User: A lysine on a helix of my target, an ABM domain-containing protein from an unclassified Pseudogymnoascus, sits ringed by side chains from both halves of an antibody Fv.

Target: MAVDVIATIYAAPGKVDRVAELLGNHANWVQTNEPRTLRYELKRQVDSKTKVEELVMIETYADMEAIKEHGGTKEFRALGKILKEEGLVTAPTQIRFVKHVAGFSRL

Starting Fv: VH: EVKLEESGGGLVQPGGSMKLSCAASGFTFSKFWSDWVRQSPEKGLEWVAEIENKKHNYATNYAESVKGRFTISRDDSRSVVYLQMNNLKPEDTGIYYCTGFYLTYWGQGTTLTVSS VL: DIVLTQSPASLAVSLGQRATISCRASESLDAGGRLYLNWFQQKAGQPPKFLIYAAQLLDSGVPARFSGSGSGTDFSLIIHPVEEDDTAVYFCQQNADDRTTFGGGTKLEIK

Computed backbone of the complex, before any changes:
């Protein structure tokens, strides 16, 4: 059964472009190396007046093995380490594990 | 179906050596990431060693308590992971589990007893 | 190494009631958008079995009466309602750094 994740990343003031670069580079690595990660899209708040430094990652994994693989890779762990050690975020990433209720995707 | 089968355990004297094997099947072994975990009444569950797949150059990591004495290795053509254990101590006694895919799959374990 | 302290060491719970098992970490397990705290179940004579991923996500085939919660350093495993099949030892496990550690275990008995 597919696993869907919605993650909100809270970039530190002036760091949103650096965070987006790191996450984007990682998404490229995921696209090449994790074929069972079905969706891994980075989005950014459009109206900056209310949520200026937020990034949103929208993720879909084919099953529990796929999400465990992704979270366990050295590449993903290295990204998390950089975000923490370089002070690039102001709060822990908000993670929501969600499941389908209704709607569709035209892919 | 994923299967992990350990072998090679037994009784050994302190200072001795033993080699454990883990035969793996039911998946593409070259993508396999493996860890050894041991269990004893005194220490509970204790991670021992890991070996990464070919993509990460078969990198290894060890618990401090076994570093320099234990060597994890693998043979992808035979789908086997090994744990070479040297200079064994009584505190190494326990059940040794082969695991895979970030502790998702576990073998039944093989018992090592280090005693005079 | 990150130390995981489980409590209680054992508990006996009546059939149909609620069991709560705590795991406290010596440092935060929030890392890079993941809670690196997992739960395992071990029945007598068997290897540990993966139960909960990332503090709250049930592994495949795990019944909905299991749930997990917590963040930072404080985590809980909840079983409600407790059934006969739940007699086991439960372990928390962290992999927030490159040195996995386990809690000391909590033995659950049905009374």

What surrounds that lysine?

Reply: Target K68 forms a salt bridge with VL D59, hydrogen-bonds to VH T104, and lies against VH Y102, VL F50 and VL Y53. Numbering is sequential along each chain, and residues without VH or VL are the target's. All structures and binding effects here are predicted by a model, not measured in a laboratory.

User: What does VL L58Y in CDR-L2 do?

Reply: Computed binding goes down sharply from the start, our incumbent. Either side chain only grazes M64, so local contacts don't explain the drop. Elsewhere, VL Y53 loses its hydrogen bond to the I67 backbone.

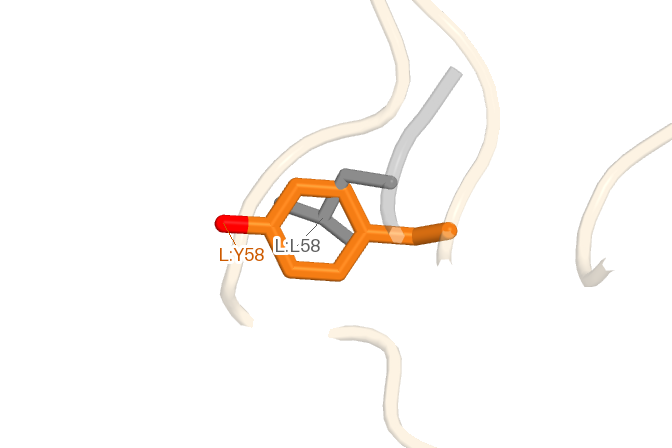
VL L58Y, with no target residue near enough to draw; close-ups show old side chains gray, new ones orange and target residues blue. These views use one predicted model apiece and draw its polar contacts as dashes; a bond that most other predictions lack is treated as absent in the text.

User: And VL R34Y in CDR-L1 with VL N95T in CDR-L3?

Reply: Predicted affinity is lower. The tyrosine keeps arginine's contact with F76 and adds G71, while the threonine retains a backbone hydrogen bond to R77 but stops packing against it. VH T104 also loses its bond to K68. Neither substitution can be blamed alone.

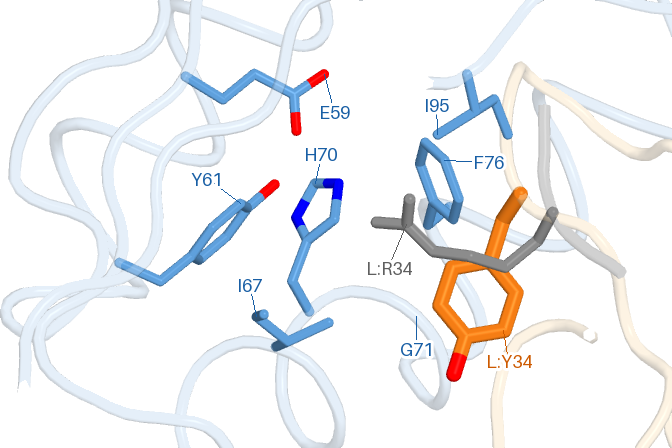
VL R34Y beside target I67, G71 and F76.

User: What about VH E52L in CDR-H2?

Reply: Computed binding is essentially unchanged, so the incumbent stays. Leucine still rests against K74 but cannot form glutamate's salt bridge, suggesting that this charge pair contributes little.

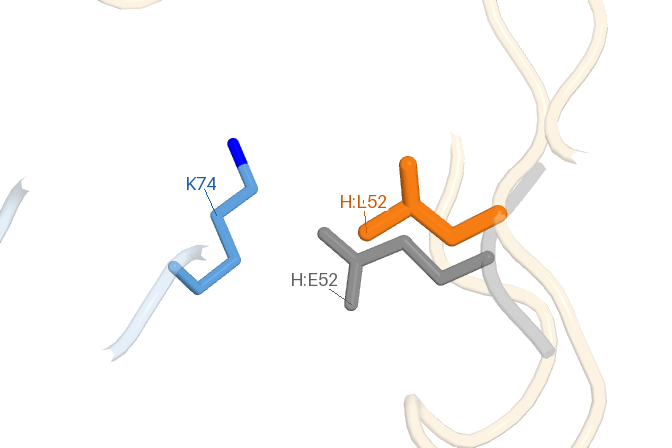
VH E52L beside target K74.

User: How does VH W33K in CDR-H1 fare?

Reply: It is expected to enhance affinity, and this variant becomes the incumbent. Tryptophan only brushes G72 and K74, and lysine makes no lasting contact. The benefit may be indirect: VH K31 gains a salt bridge with E69, and VH F32 and VH F101 settle against that same glutamate.

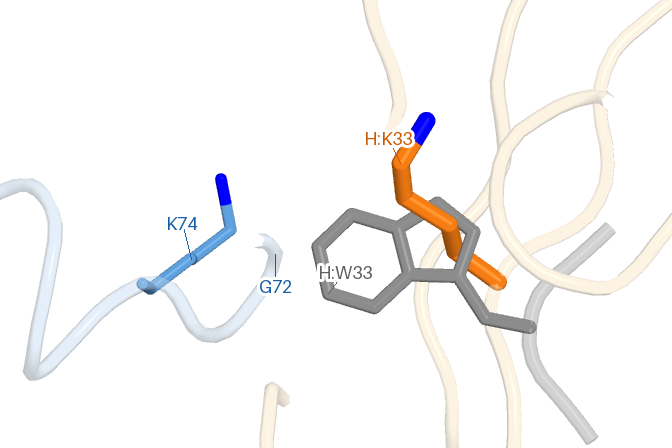
VH W33K near target G72 and K74.

User: What happens with VL D98P in CDR-L3?

Reply: Predicted affinity is far lower, and the model cannot place the binder reliably. Proline removes aspartate's salt bridge with K81 and restricts the loop's backbone; either could be responsible.

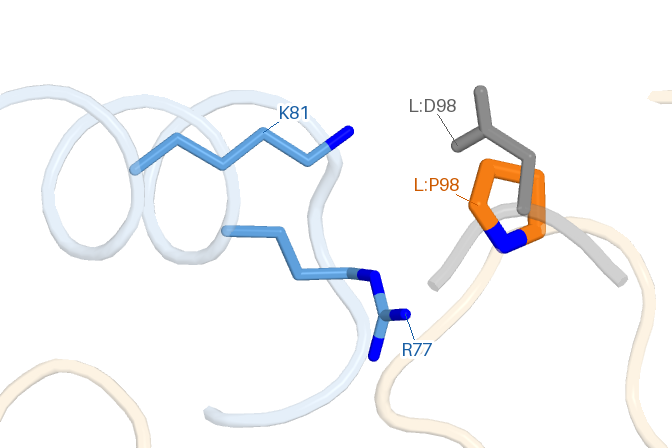
VL D98P overlaid on the earlier pose, with target R77 and K81.

User: And VH K31V in CDR-H1?

Reply: Computed binding goes down steeply, leaving no dependable bound arrangement. A short, neutral valine cannot replace lysine's salt bridge with E69, which suggests that this pairing helps anchor the incumbent.

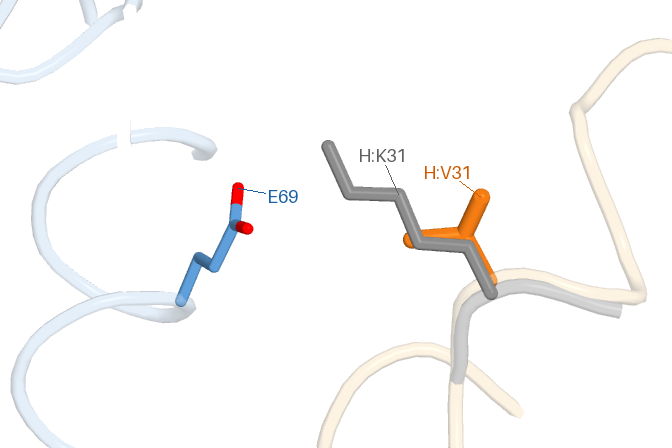
VH K31V overlaid on the earlier pose, with target E69.

User: What does VH Y105R in CDR-H3 do?

Reply: It is expected to reduce affinity greatly. Tyrosine hydrogen-bonds to E65, whereas arginine finds no stable partner despite its complementary charge. VH F101 also leaves E65 and E69, and VH T104 loses its bond to K68, so the loop may be unsettled more widely.

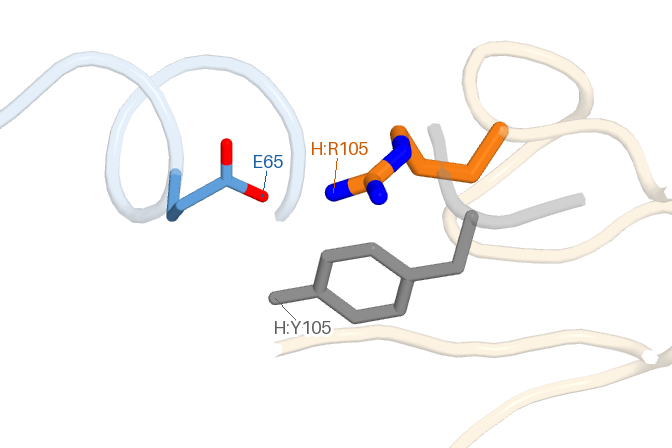
VH Y105R beside target E65.

User: How about VL L58W in CDR-L2?

Reply: Predicted affinity is lower. Like leucine, tryptophan hardly reaches M64, though neighbouring VL L57 loses contact with V3. Both aromatics tried here fare poorly, with no clear explanation in their contacts.

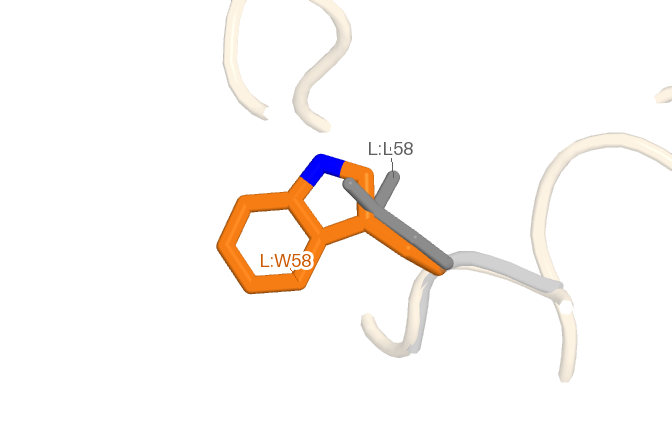
VL L58W, with no target residue near enough to draw.

User: And VL G32F in CDR-L1?

Reply: Computed binding stays about level, and the incumbent remains. Glycine skims F76 and G80, while phenylalanine lies against both, plus L79, L83 and T93. Losses elsewhere, including the backbone hydrogen bond from VL D97 to R77, may offset covering this largely hydrophobic patch.

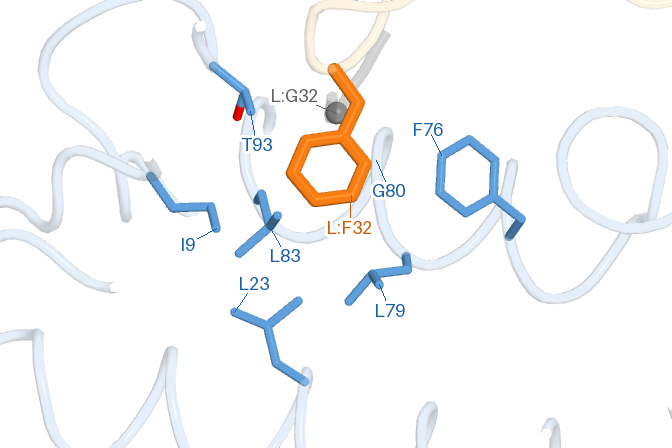
VL G32F among target F76, L79, G80, L83 and T93.

User: What comes of VL Y53R in the framework?

Reply: Predicted affinity is much lower. Tyrosine lies across M64, I67 and K68 and hydrogen-bonds to the I67 backbone. Arginine keeps only K68, bringing positive charges together. Repulsion plausibly explains why VH T104 and VL F50 also let go of that lysine.

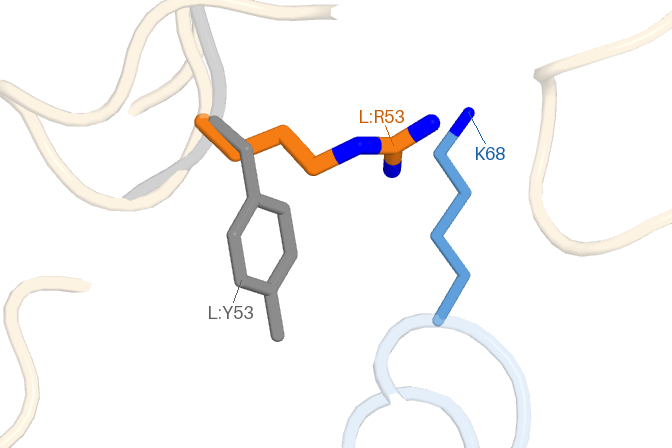
VL Y53R beside target K68, with the old binder overlaid on the new pose.

User: What about VL N95R in CDR-L3?

Reply: A large reduction in affinity is expected, and no trustworthy pose emerges. The asparagine makes a backbone hydrogen bond to R77. A longer, positive side chain might crowd or repel that target arginine.

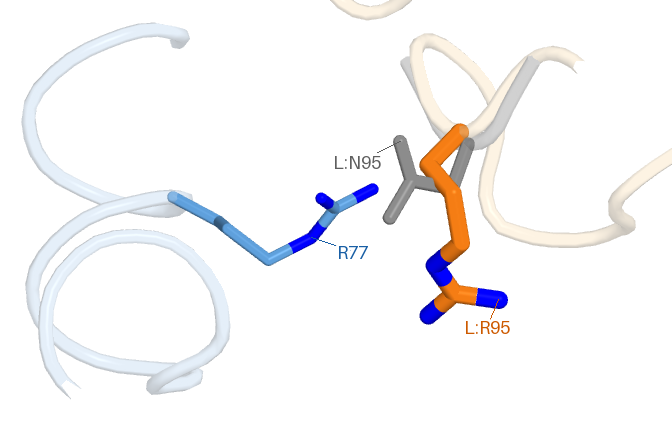
VL N95R overlaid on the earlier pose, with target R77.

User: How do VL G32L and VL Y36M, both in CDR-L1, fare together?

Reply: Computed binding goes up, and both join VH W33K in the incumbent. Leucine nestles against F76, L79, G80 and L83, where glycine offers almost nothing. Methionine gives up tyrosine's hydrogen bond to the G71 backbone and its packing with R77, only brushing G71 and F76. Hydrophobic coverage may help, but neither substitution is tested alone, and phenylalanine covers that patch without a gain.

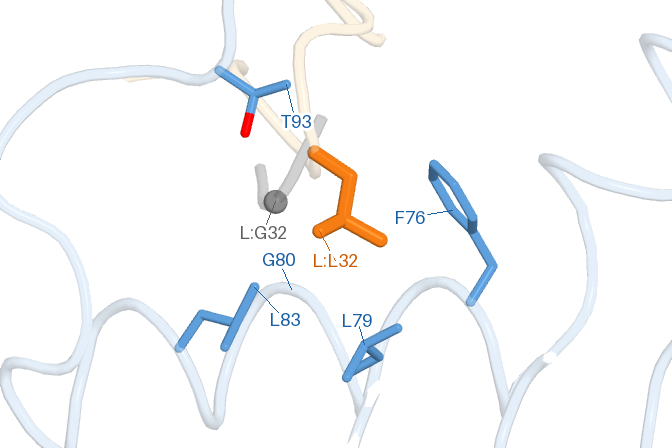
VL G32L among target F76, L79, G80 and L83.

User: And VL A31L in CDR-L1?

Reply: Predicted affinity is about the same, so alanine stays. Leucine turns a glancing contact with F76 into packing against F76, R77 and G80, but added contact evidently need not improve the prediction.

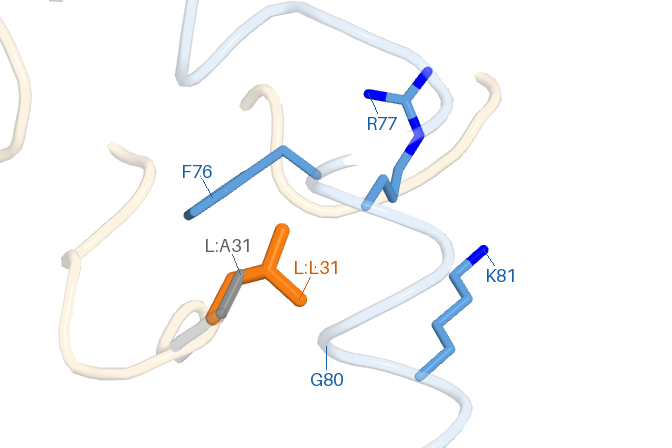
VL A31L beside target F76, R77, G80 and K81.

User: What does VL R34Y do by itself?

Reply: Predicted affinity is higher, making this variant the incumbent. Arginine hydrogen-bonds to Y61 and the I67 backbone and touches F76 and F97; tyrosine instead lies against G71 and F76, a surface that may suit a flat ring. VL E27 and VL S28 gain bonds to K84, while VH Y105 loses its bond to E65. The earlier paired result could reflect VL N95T or the different surrounding sequence.

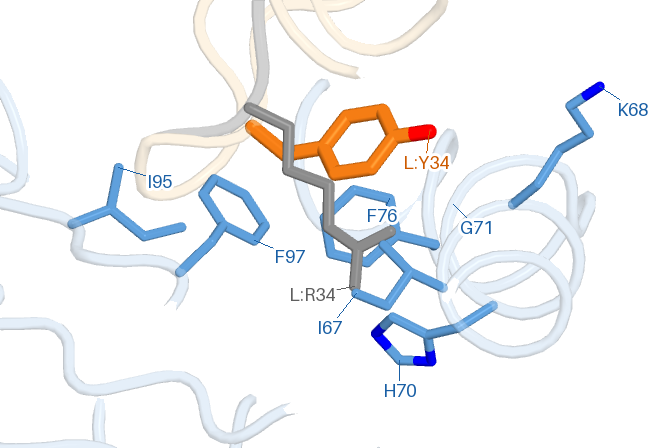
VL R34Y among target I67, G71, F76 and F97.

User: How about VH T104S in CDR-H3?

Reply: Computed binding holds steady, and threonine is kept. Serine's hydroxyl preserves the hydrogen bond to K68, so the methyl group appears dispensable.

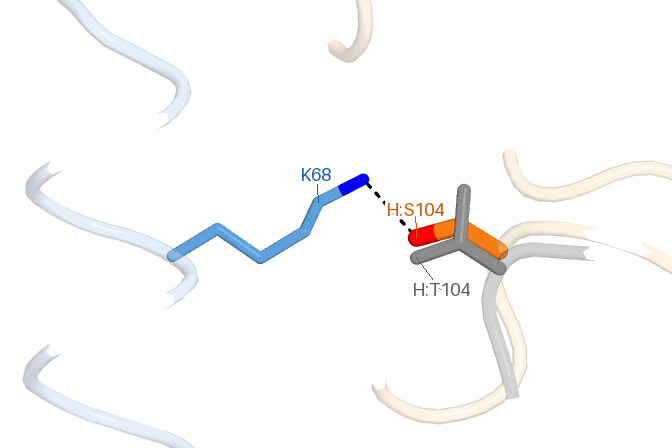
VH T104S beside target K68.

User: And VL Y53W in the framework?

Reply: No real change in affinity is expected, so the incumbent stands. Tryptophan trades tyrosine's hydrogen bond, now to the M64 backbone, for packing against M64, and still covers I67 and K68. Set beside the arginine result, this suggests that an uncharged aromatic face matters more than the hydroxyl.

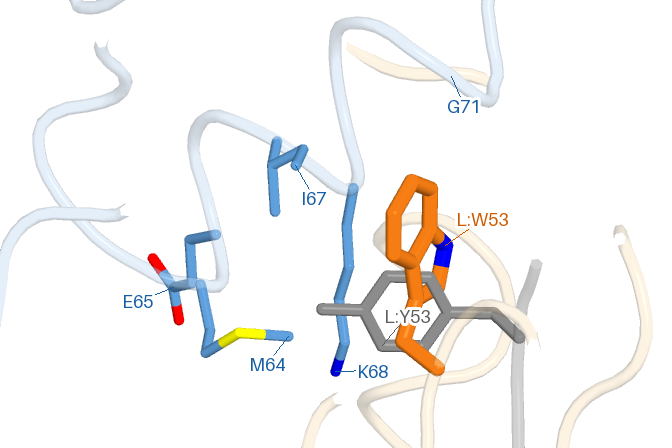
VL Y53W beside target M64, I67 and K68.

User: Which design is best overall?

Reply: The one carrying VH W33K, VL G32L, VL R34Y and VL Y36M, whose predicted affinity is far higher than the start's, with a confidently modelled interface.

Its sequence: VH: EVKLEESGGGLVQPGGSMKLSCAASGFTFSKFKSDWVRQSPEKGLEWVAEIENKKHNYATNYAESVKGRFTISRDDSRSVVYLQMNNLKPEDTGIYYCTGFYLTYWGQGTTLTVSS VL: DIVLTQSPASLAVSLGQRATISCRASESLDALGYLMLNWFQQKAGQPPKFLIYAAQLLDSGVPARFSGSGSGTDFSLIIHPVEEDDTAVYFCQQNADDRTTFGGGTKLEIK

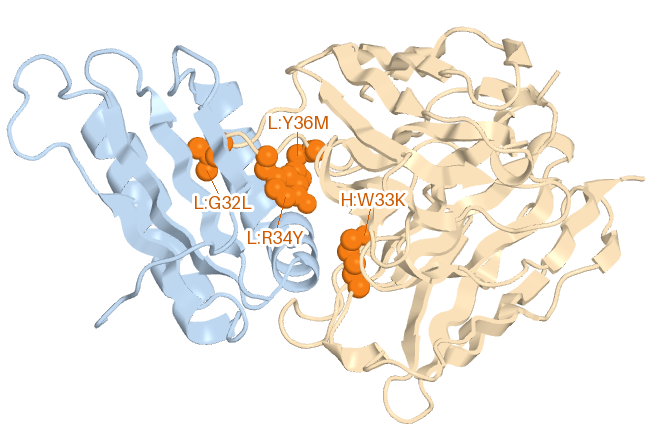
The final complex, with the target pale blue, the binder pale orange and side chains that differ from the start as orange spheres.

User: What does this target want from a binder?

Reply: Around K68, the predictions favor aromatics at VL 50, VL 53 and VH 101, a hydroxyl at VH 104 and an acid at VL 59. They also favor complementary charges nearby: VH K31 against E69, and VL E27, VL D97 and VL D98 along the basic stretch of R77, K81 and K84. Around F76, L79 and L83, the preferred combination is leucine at VL 32, tyrosine at VL 34 and methionine at VL 36. Lysine is preferred to tryptophan at VH 33, apparently indirectly.

They disfavor arginine at VL 53, VL 95 or VH 105, valine at VH 31, proline at VL 98, and tyrosine or tryptophan at VL 58.